Biochemist: A glutamate on one helix of our target, a bacterial radical SAM protein, sits cradled by a nanobody's CDR2 loop.

The target sequence is: MLMKIKEILAKTILTKTAISSFDYCINPYVGCGHGCRYCYASFMKRFTGHLEPWGEFIDIKVNAPYLLRKQLKRAKPGTIALSTVTDPYQPVEKKYQLTRKCLEVLLEAQFSINLLTRSALCLRDIDLFKRFKKIEIGLSITTHDEEIKKIFEPYSPSIRTRINTLRALHQEKIPTYVFIGPMLPLDPKPMATMLDGLVDEVLIDRMNYPNKVASVYHKAKLDEYLEENYFHLAGMELKERFEEKGVSVSMVF

The starting nanobody is: QVQLVETGGGLVQPGGSLRLSCTASGFTFSDYVMYWVRQAPGKGLEWLSGITHGGRLVSYARSVKGRFTISRDNAKNTLYLQMNSLQPDDTAVYFCVKKEHDKDAFMIKTYWGQGTQVTVSS

Computed backbone of the complex, before any changes:
Amino acid sequence: MLMKIKEILAKTILTKTAISSFDYCINPYVGCGHGCRYCYASFMKRFTGHLEPWGEFIDIKVNAPYLLRKQLKRAKPGTIALSTVTDPYQPVEKKYQLTRKCLEVLLEAQFSINLLTRSALCLRDIDLFKRFKKIEIGLSITTHDEEIKKIFEPYSPSIRTRINTLRALHQEKIPTYVFIGPMLPLDPKPMATMLDGLVDEVLIDRMNYPNKVASVYHKAKLDEYLEENYFHLAGMELKERFEEKGVSVSMVF
Amino acid sequence: QVQLVETGGGLVQPGGSLRLSCTASGFTFSDYVMYWVRQAPGKGLEWLSGITHGGRLVSYARSVKGRFTISRDNAKNTLYLQMNSLQPDDTAVYFCVKKEHDKDAFMIKTYWGQGTQVTVSS
């Protein structure tokens, strides 16, 4: 996939959010290099002026750390979602390090952090994670099956890589959770077994925009996995299997 | 071989009750979510209820919620459906169902019992 990368100057980076668990959000990038076929954040394209499809462009907010330092001087303490419409550890983060630099700024004031990613690159910043008084790292693990991952998340890390990332965070005693959202086609028994002993909290969500992905399911002969009863019953089974092992579970549908 | 044998069907008057049983063999019953499904004459299959492997969580179709109760006894390898306030449109063949994921084909493989007839008639 050819990616159009463009450096921009943002006007603001710290934004109040209506998401009930968080006070602010920070999005250092516009667009997402993972190119997930179900990505709800694709609605953001209309506000960018880009002609490229979602997943084929990334704007780099190069002034994000500088702008964040200025905005934090007047900000009340609170919890920050990093990020809400992009992956903070997507491939361009290797070069630009905007997420790392933003975390350094946030650490000076000890803001509480909720960070969600599917990328092993987050392991680079364990040194910073350990210095926060309150931080939680979420890993998106949407299925146990590598072939399903290839179909729906072709440019994202393998499931094995995500599990190894989770294991590394767990060994370093970083507070973590797993987000099974959207729930891609999966078998709840091996899914729960794969995560056993690696996490204390799991959030489960359904596929919320089925019309956007119905053709992908159909072409792969996965139509049964898009039915309402699948999400409900598989979610119930996951919840019971995780809770048997002492894991806290929230179904958000 | 997976075997599911339903019993407890029969003729009942409107407003009456029946309790269906499904005895399972050929697999580790306590590892699987179990289901009840029915087929009325000349109609398609209708999912009714599901119960998790340990029995802690249950779900019902809107058409039977509040009237039917699914339960299981894992020590006896038996699934139950208690049916109360039965009406003529509950007349159907009732099936005990097991589903499993076939990892080689990545599909849901479905096993059915032979079914038991429930007839609600005055």

How should I read this interface?

Structural biologist: Every structure and outcome here is computed, so treat them as plausible predictions that no measurement has confirmed. Numbering runs sequentially along each chain, without an antibody scheme. Your glutamate is the target's Glu240, which hydrogen-bonds to the binder's Thr52 and the backbone of Gly54 and Arg56. CDR3 lies over another patch, around the target's Tyr225.

Biochemist: The first step is H53R. The binder's His53, in CDR2, rests against the target's Glu240, Arg241 and Glu244, and hydrogen-bonds to Glu244. What does arginine do?

Structural biologist: The calculation is indifferent, so the start remains our working design, the one each mutation is made from. Arg53 forms salt bridges with Glu240 and Glu244 but comes close to the positive Arg241. The binder's Asp31 also loses its bonds to the target, and Arg56 its backbone hydrogen bond. Gains and losses probably cancel.

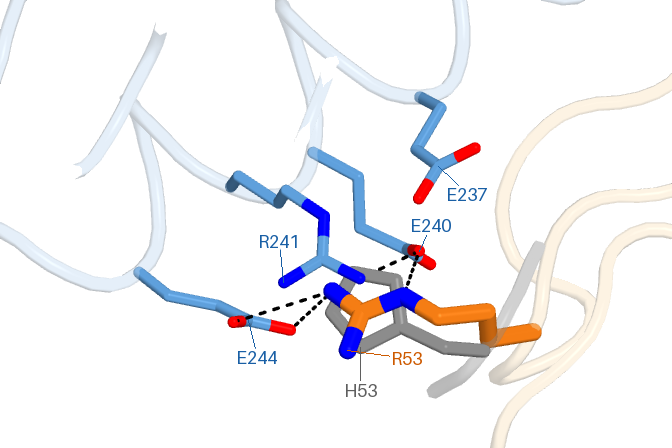
H53R is shown with the old side chain in gray, the new one in orange, and target residues Glu237, Glu240, Arg241 and Glu244 in blue. Dashes in these pictures mark polar contacts in a single prediction; the text counts only contacts that most of the models share.

Biochemist: What about L57V? Leu57, also in CDR2, lies against the target's Met236 and Lys239.

Structural biologist: It is strongly disfavored, and leucine stays. The variant cannot be placed reliably on the target, so it has no contacts to interpret. Valine is shorter and branches nearer the backbone, so it may fail to reach the methionine and the lysine's hydrocarbon stem.

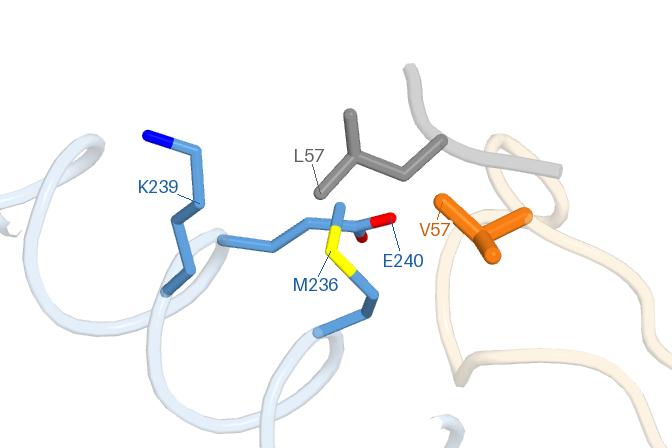
L57V is shown beside target residues Met236, Lys239 and Glu240.

Biochemist: Take D31W+F106V. Asp31 in CDR1 makes a salt bridge with the target's Lys189 and a backbone hydrogen bond to Arg241. Phe106 in CDR3 nestles among the target's His144, Asp145, Ile148, Pro185, Leu186, Leu222 and Tyr225.

Structural biologist: The calculation heavily disfavors the pair, and neither is kept. No dependable binding arrangement emerges. Tryptophan cannot make the salt bridge, and valine may underfill a largely hydrophobic pocket, but I can't divide the blame between them.

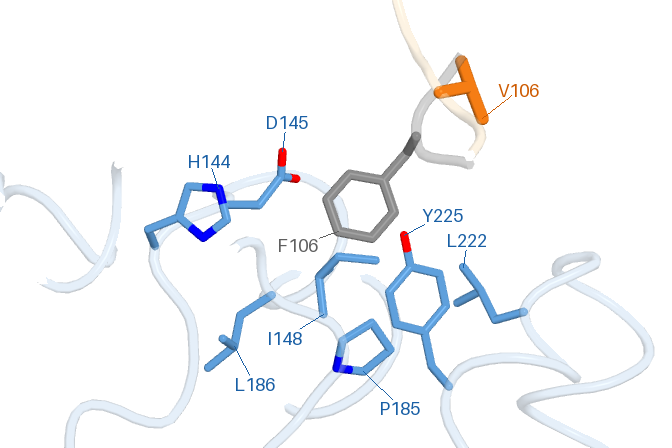
F106V, with the variant laid onto the earlier design's pose, is shown among target residues including His144, Ile148, Pro185, Leu186 and Tyr225.

Biochemist: And G55H? The binder's Gly55 only grazes the target's Glu240.

Structural biologist: That is disfavored by a wide margin, so we keep glycine. The complex is too uncertain to read. Glycine allows backbone angles that other residues resist, and the CDR2 turn may need them to curl around Glu240.

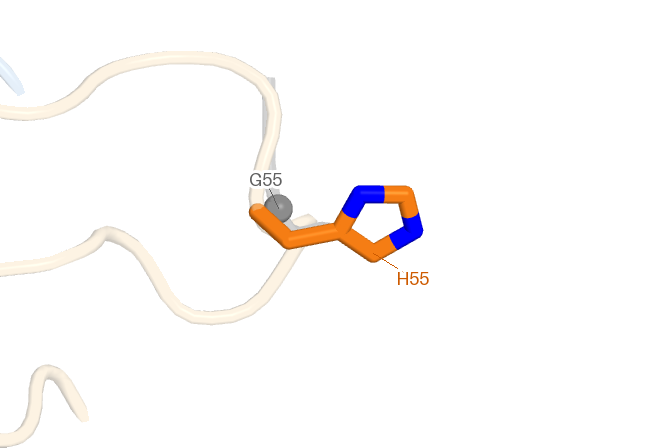
G55H is shown with no target residue near enough to be drawn.

Biochemist: H53A removes the binder's ring from beside the target's Glu240, Arg241 and Glu244. How does that fare?

Structural biologist: It is neither favored nor disfavored, and the working design stands. Ala53 makes a backbone hydrogen bond to the target's Glu237, and the binder's Gly55 gains one to Glu240, while Phe106 loses touch with the target's Leu222. The ring seems dispensable here, perhaps because backbone bonds compensate.

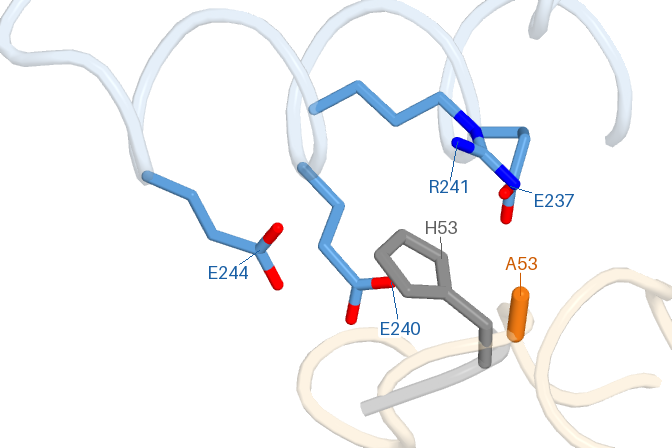
H53A is shown with target residues Glu237, Glu240, Arg241 and Glu244.

Biochemist: Then H53K, replacing the same histidine beside those glutamates?

Structural biologist: Lysine is sharply disfavored and is dropped. It yields no trustworthy pose, and the contacts don't explain why. Neither positive charge nor loss of the ring is a sufficient reason, since arginine and alanine are both tolerated.

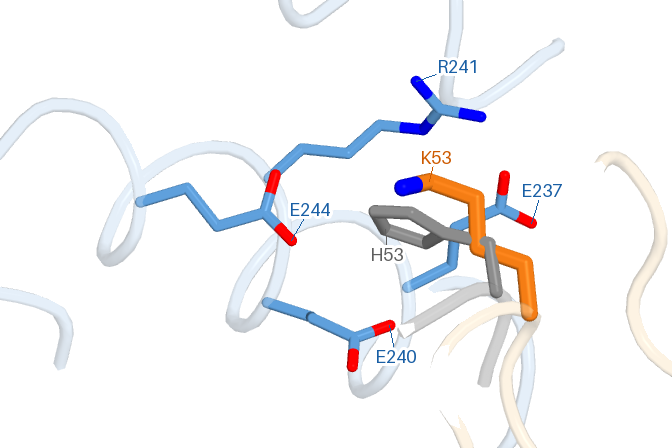
H53K is shown facing target residues Glu237, Glu240, Arg241 and Glu244.

Biochemist: F106Y adds a hydroxyl to the binder's ring in the pocket lined by the target's Ile148, Pro185, Leu186 and Tyr225. What happens?

Structural biologist: It comes out about level, so phenylalanine stays. Tyr106 hydrogen-bonds to the target's Asp145 and leans on Glu147 and Ile148, but leaves the rest of the pocket. The binder's Arg56 adds a hydrogen bond to the backbone of Glu240. This looks like an even trade of hydrophobic packing for polar contact.

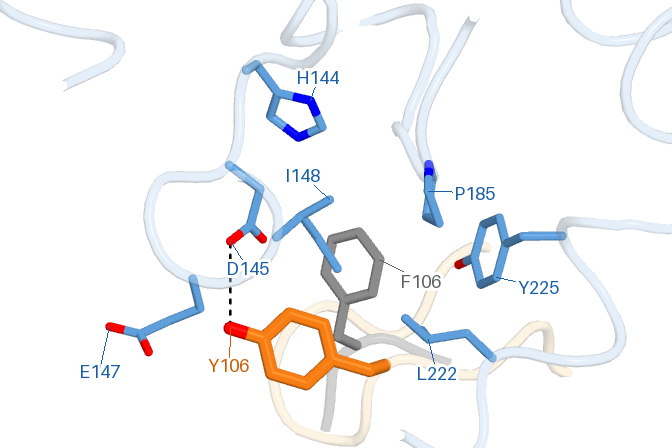
F106Y is shown with target residues including Asp145, Glu147, Ile148, Pro185 and Tyr225.

Biochemist: The next step is H101Y+M107K, both in CDR3. His101 touches the target's Asp187 and hydrogen-bonds to Tyr225, while Met107 just brushes Tyr225.

Structural biologist: The calculation favors this pair, and both enter the working design. Tyr101 gives up the hydrogen bond but spreads across the target's Asp187, Pro188, Tyr225 and Tyr230. Lys107 only skims Glu224 and Tyr225, and the binder's His53 gains packing and hydrogen bonds with Glu237. A larger ring against proline and tyrosines is a plausible reason, though lysine may also suit the acidic surroundings. Neither mutation can be credited alone.

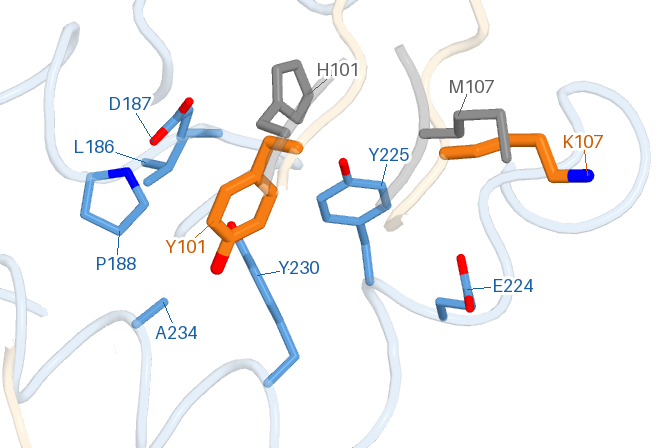
H101Y+M107K is shown with target residues including Asp187, Pro188, Glu224, Tyr225 and Tyr230.

Biochemist: What does G50N do? Gly50, at the base of CDR2, has only marginal contact with the target's Leu233.

Structural biologist: It is strongly disfavored against the new working design, and glycine remains. Without a reliable placement, I can only suggest that asparagine crowds a polar amide into a tight space near the target's hydrophobic Leu233 and Met236.

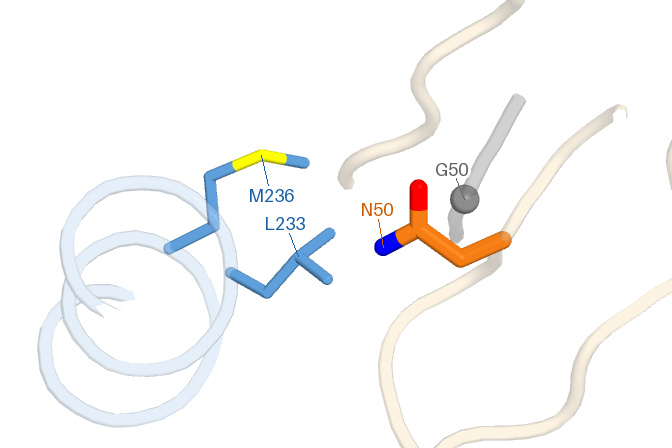
G50N is shown near target residues Leu233 and Met236.

Biochemist: And V33N? Val33 in CDR1 sits against the target's Glu237.

Structural biologist: The calculation disfavors it severely, so valine is retained. No clear pose results. Asparagine could in principle hydrogen-bond to glutamate, but valine probably covers the nonpolar stem of that side chain, where an amide would be costly to bury.

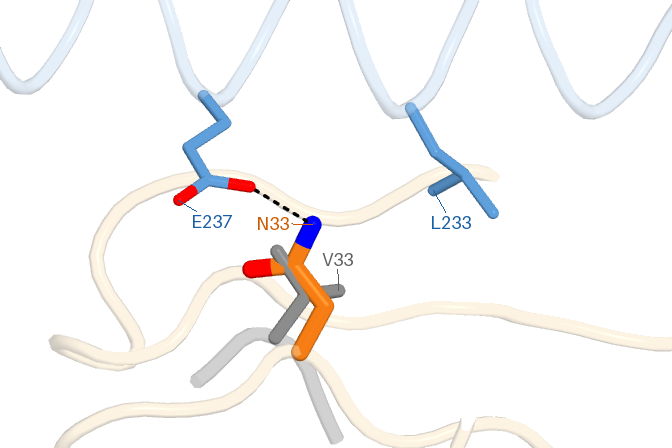
V33N is shown with target residues Leu233 and Glu237.

Biochemist: Consider Y101D. The binder's Tyr101 covers the target's Asp187, Pro188, Tyr225 and Tyr230.

Structural biologist: Aspartate is heavily disfavored, and Tyr101 stays. The variant's position on the target is uncertain. It likely suffers both from losing the ring and from bringing a negative charge close to Asp187.

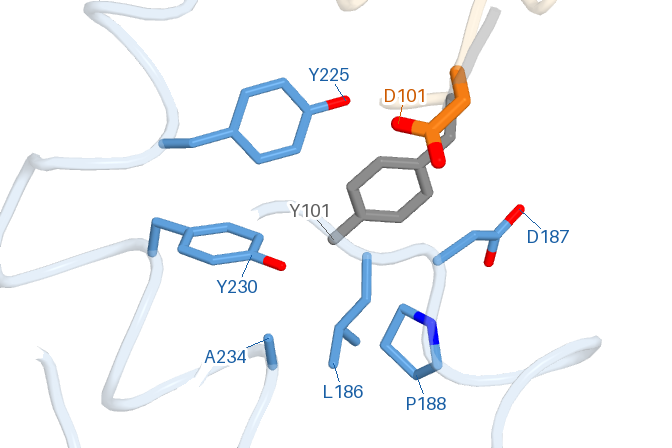
Y101D, with the variant laid onto the earlier design's pose, is shown with target residues including Asp187, Pro188, Tyr225 and Tyr230.

Biochemist: How about F106L? In the current working design, Phe106 contacts the target's Asp145, Glu147 and Ile148.

Structural biologist: Leucine is strongly favored by the calculation and is carried forward. Leu106 fits among the target's His144, Asp145, Ile148, Pro185 and Leu186, and its backbone hydrogen-bonds to Tyr225. Phenylalanine in this background sits toward the pocket's acidic edge, much as tyrosine does. A smaller, more flexible hydrophobic side chain probably settles in more easily and lets the backbone approach.

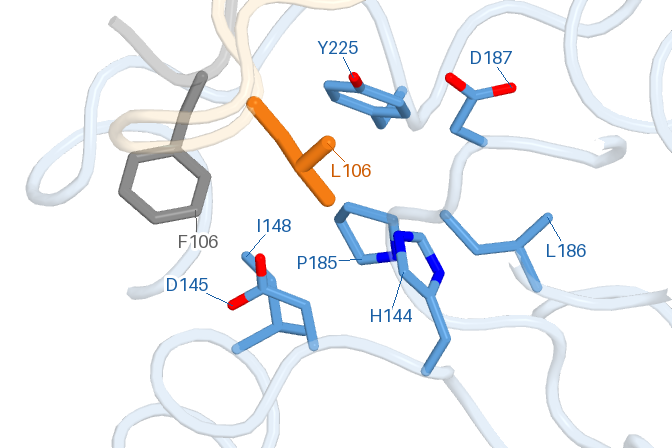
F106L is shown among target residues including His144, Asp145, Ile148, Pro185, Leu186 and Tyr225.

Biochemist: Now D31Y+H53Y. The binder's Asp31 still bonds to the target's Lys189 and Arg241. His53 hydrogen-bonds to the target's Glu237, Glu240 and Glu244 and rests on Arg241.

Structural biologist: Together they are disfavored by a large margin, and both are set aside. Tyr31 loses the salt bridge and scarcely reaches Arg241. Tyr53 lies along the same helix, hydrogen-bonding to Glu244 and the backbone of Arg241, but no longer to Glu237 or Glu240. Packing also shifts, with the binder's Val33 replacing Trp47 against the target's Leu233. Both steps that remove Asp31 fare badly, which suggests its salt bridge matters, but neither isolates it.

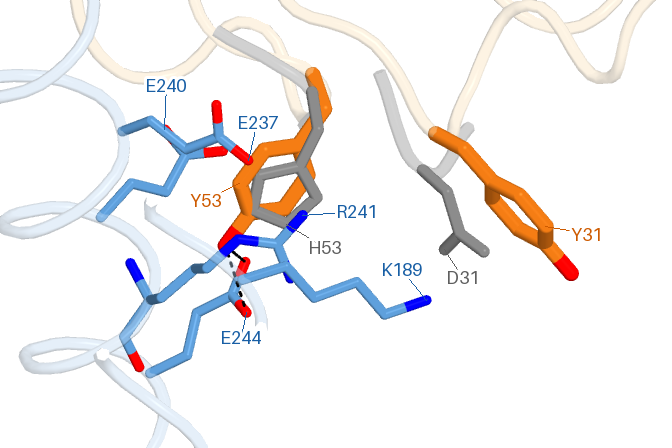
D31Y+H53Y is shown with target residues Lys189, Glu237, Glu240, Arg241 and Glu244.

Biochemist: What of L57Y? The binder's Leu57 still lies on the target's Met236 and Lys239.

Structural biologist: This mutation is favored and joins the working design. Tyr57 keeps those contacts, extends to Glu240 and Glu243, and hydrogen-bonds to Glu243. Nearby, the binder's Thr52 gains contact with Glu237 and His53 a backbone bond to Glu240, while Ser59 leaves Met236. Given the result with valine, reach seems to matter: the ring covers more of the helix and delivers a hydroxyl to a carboxylate.

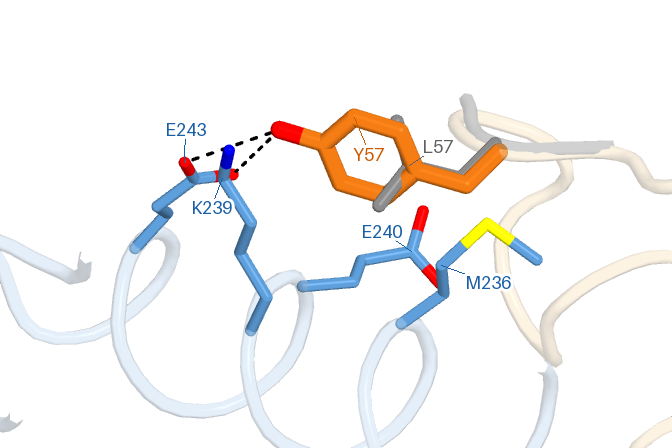
L57Y is shown against target residues Met236, Lys239, Glu240 and Glu243.

Biochemist: And I108M? Ile108 in CDR3 leans on the target's Glu224 and Tyr225.

Structural biologist: The calculation has no real preference, so isoleucine stays. Met108 keeps both partners and also reaches the target's Tyr230. The added contact may be offset by the cost of ordering a more flexible side chain.

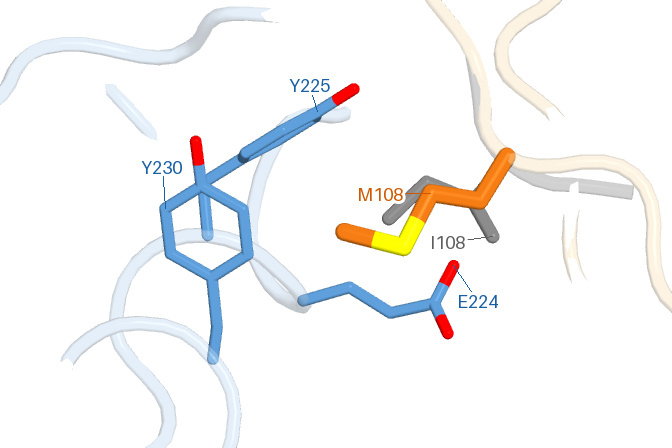
I108M is shown with target residues Glu224, Tyr225 and Tyr230.

Biochemist: Which design comes out best overall?

Structural biologist: The one carrying L57Y+H101Y+F106L+M107K. It is strongly favored over the start, and its interface is predicted with confidence.

Its sequence is: QVQLVETGGGLVQPGGSLRLSCTASGFTFSDYVMYWVRQAPGKGLEWLSGITHGGRYVSYARSVKGRFTISRDNAKNTLYLQMNSLQPDDTAVYFCVKKEYDKDALKIKTYWGQGTQVTVSS

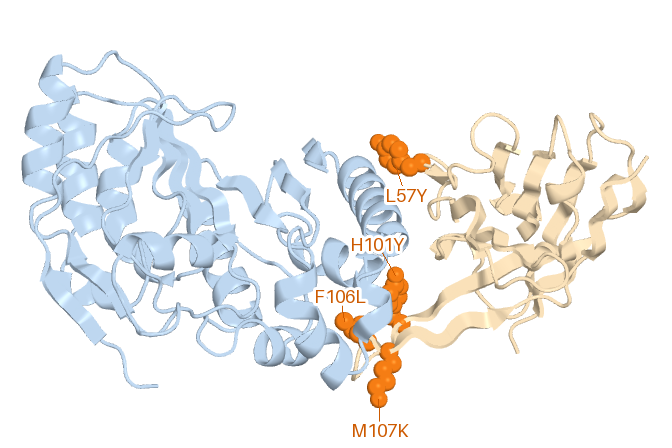
The whole final complex is shown with the target in pale blue, the binder in pale orange, and the side chains that differ from the start as orange spheres.

Biochemist: So what does this target want from a binder?

Structural biologist: The predictions favor well-fitted side chains on two patches. In CDR3, they favor leucine at 106 for the pocket around the target's Ile148, Pro185 and Leu186. They also favor tyrosine at 101, against the target's Pro188, Tyr225 and Tyr230, at least together with Lys107. Position 108 accepts isoleucine or methionine.

On the glutamate-rich helix, they favor tyrosine at binder position 57, spanning the target's Met236 to Glu243, while Thr52 and the CDR2 backbone hold Glu240. Position 53 keeps histidine, though the starting design tolerates alanine or arginine there.

They disfavor asparagine at 33 or 50, lysine at 53, histidine at 55, valine at 57 and aspartate at 101. That argues for keeping the binder's Val33 nonpolar and preserving Gly50 and Gly55. On less direct evidence, they also favor keeping Asp31 opposite the target's Lys189.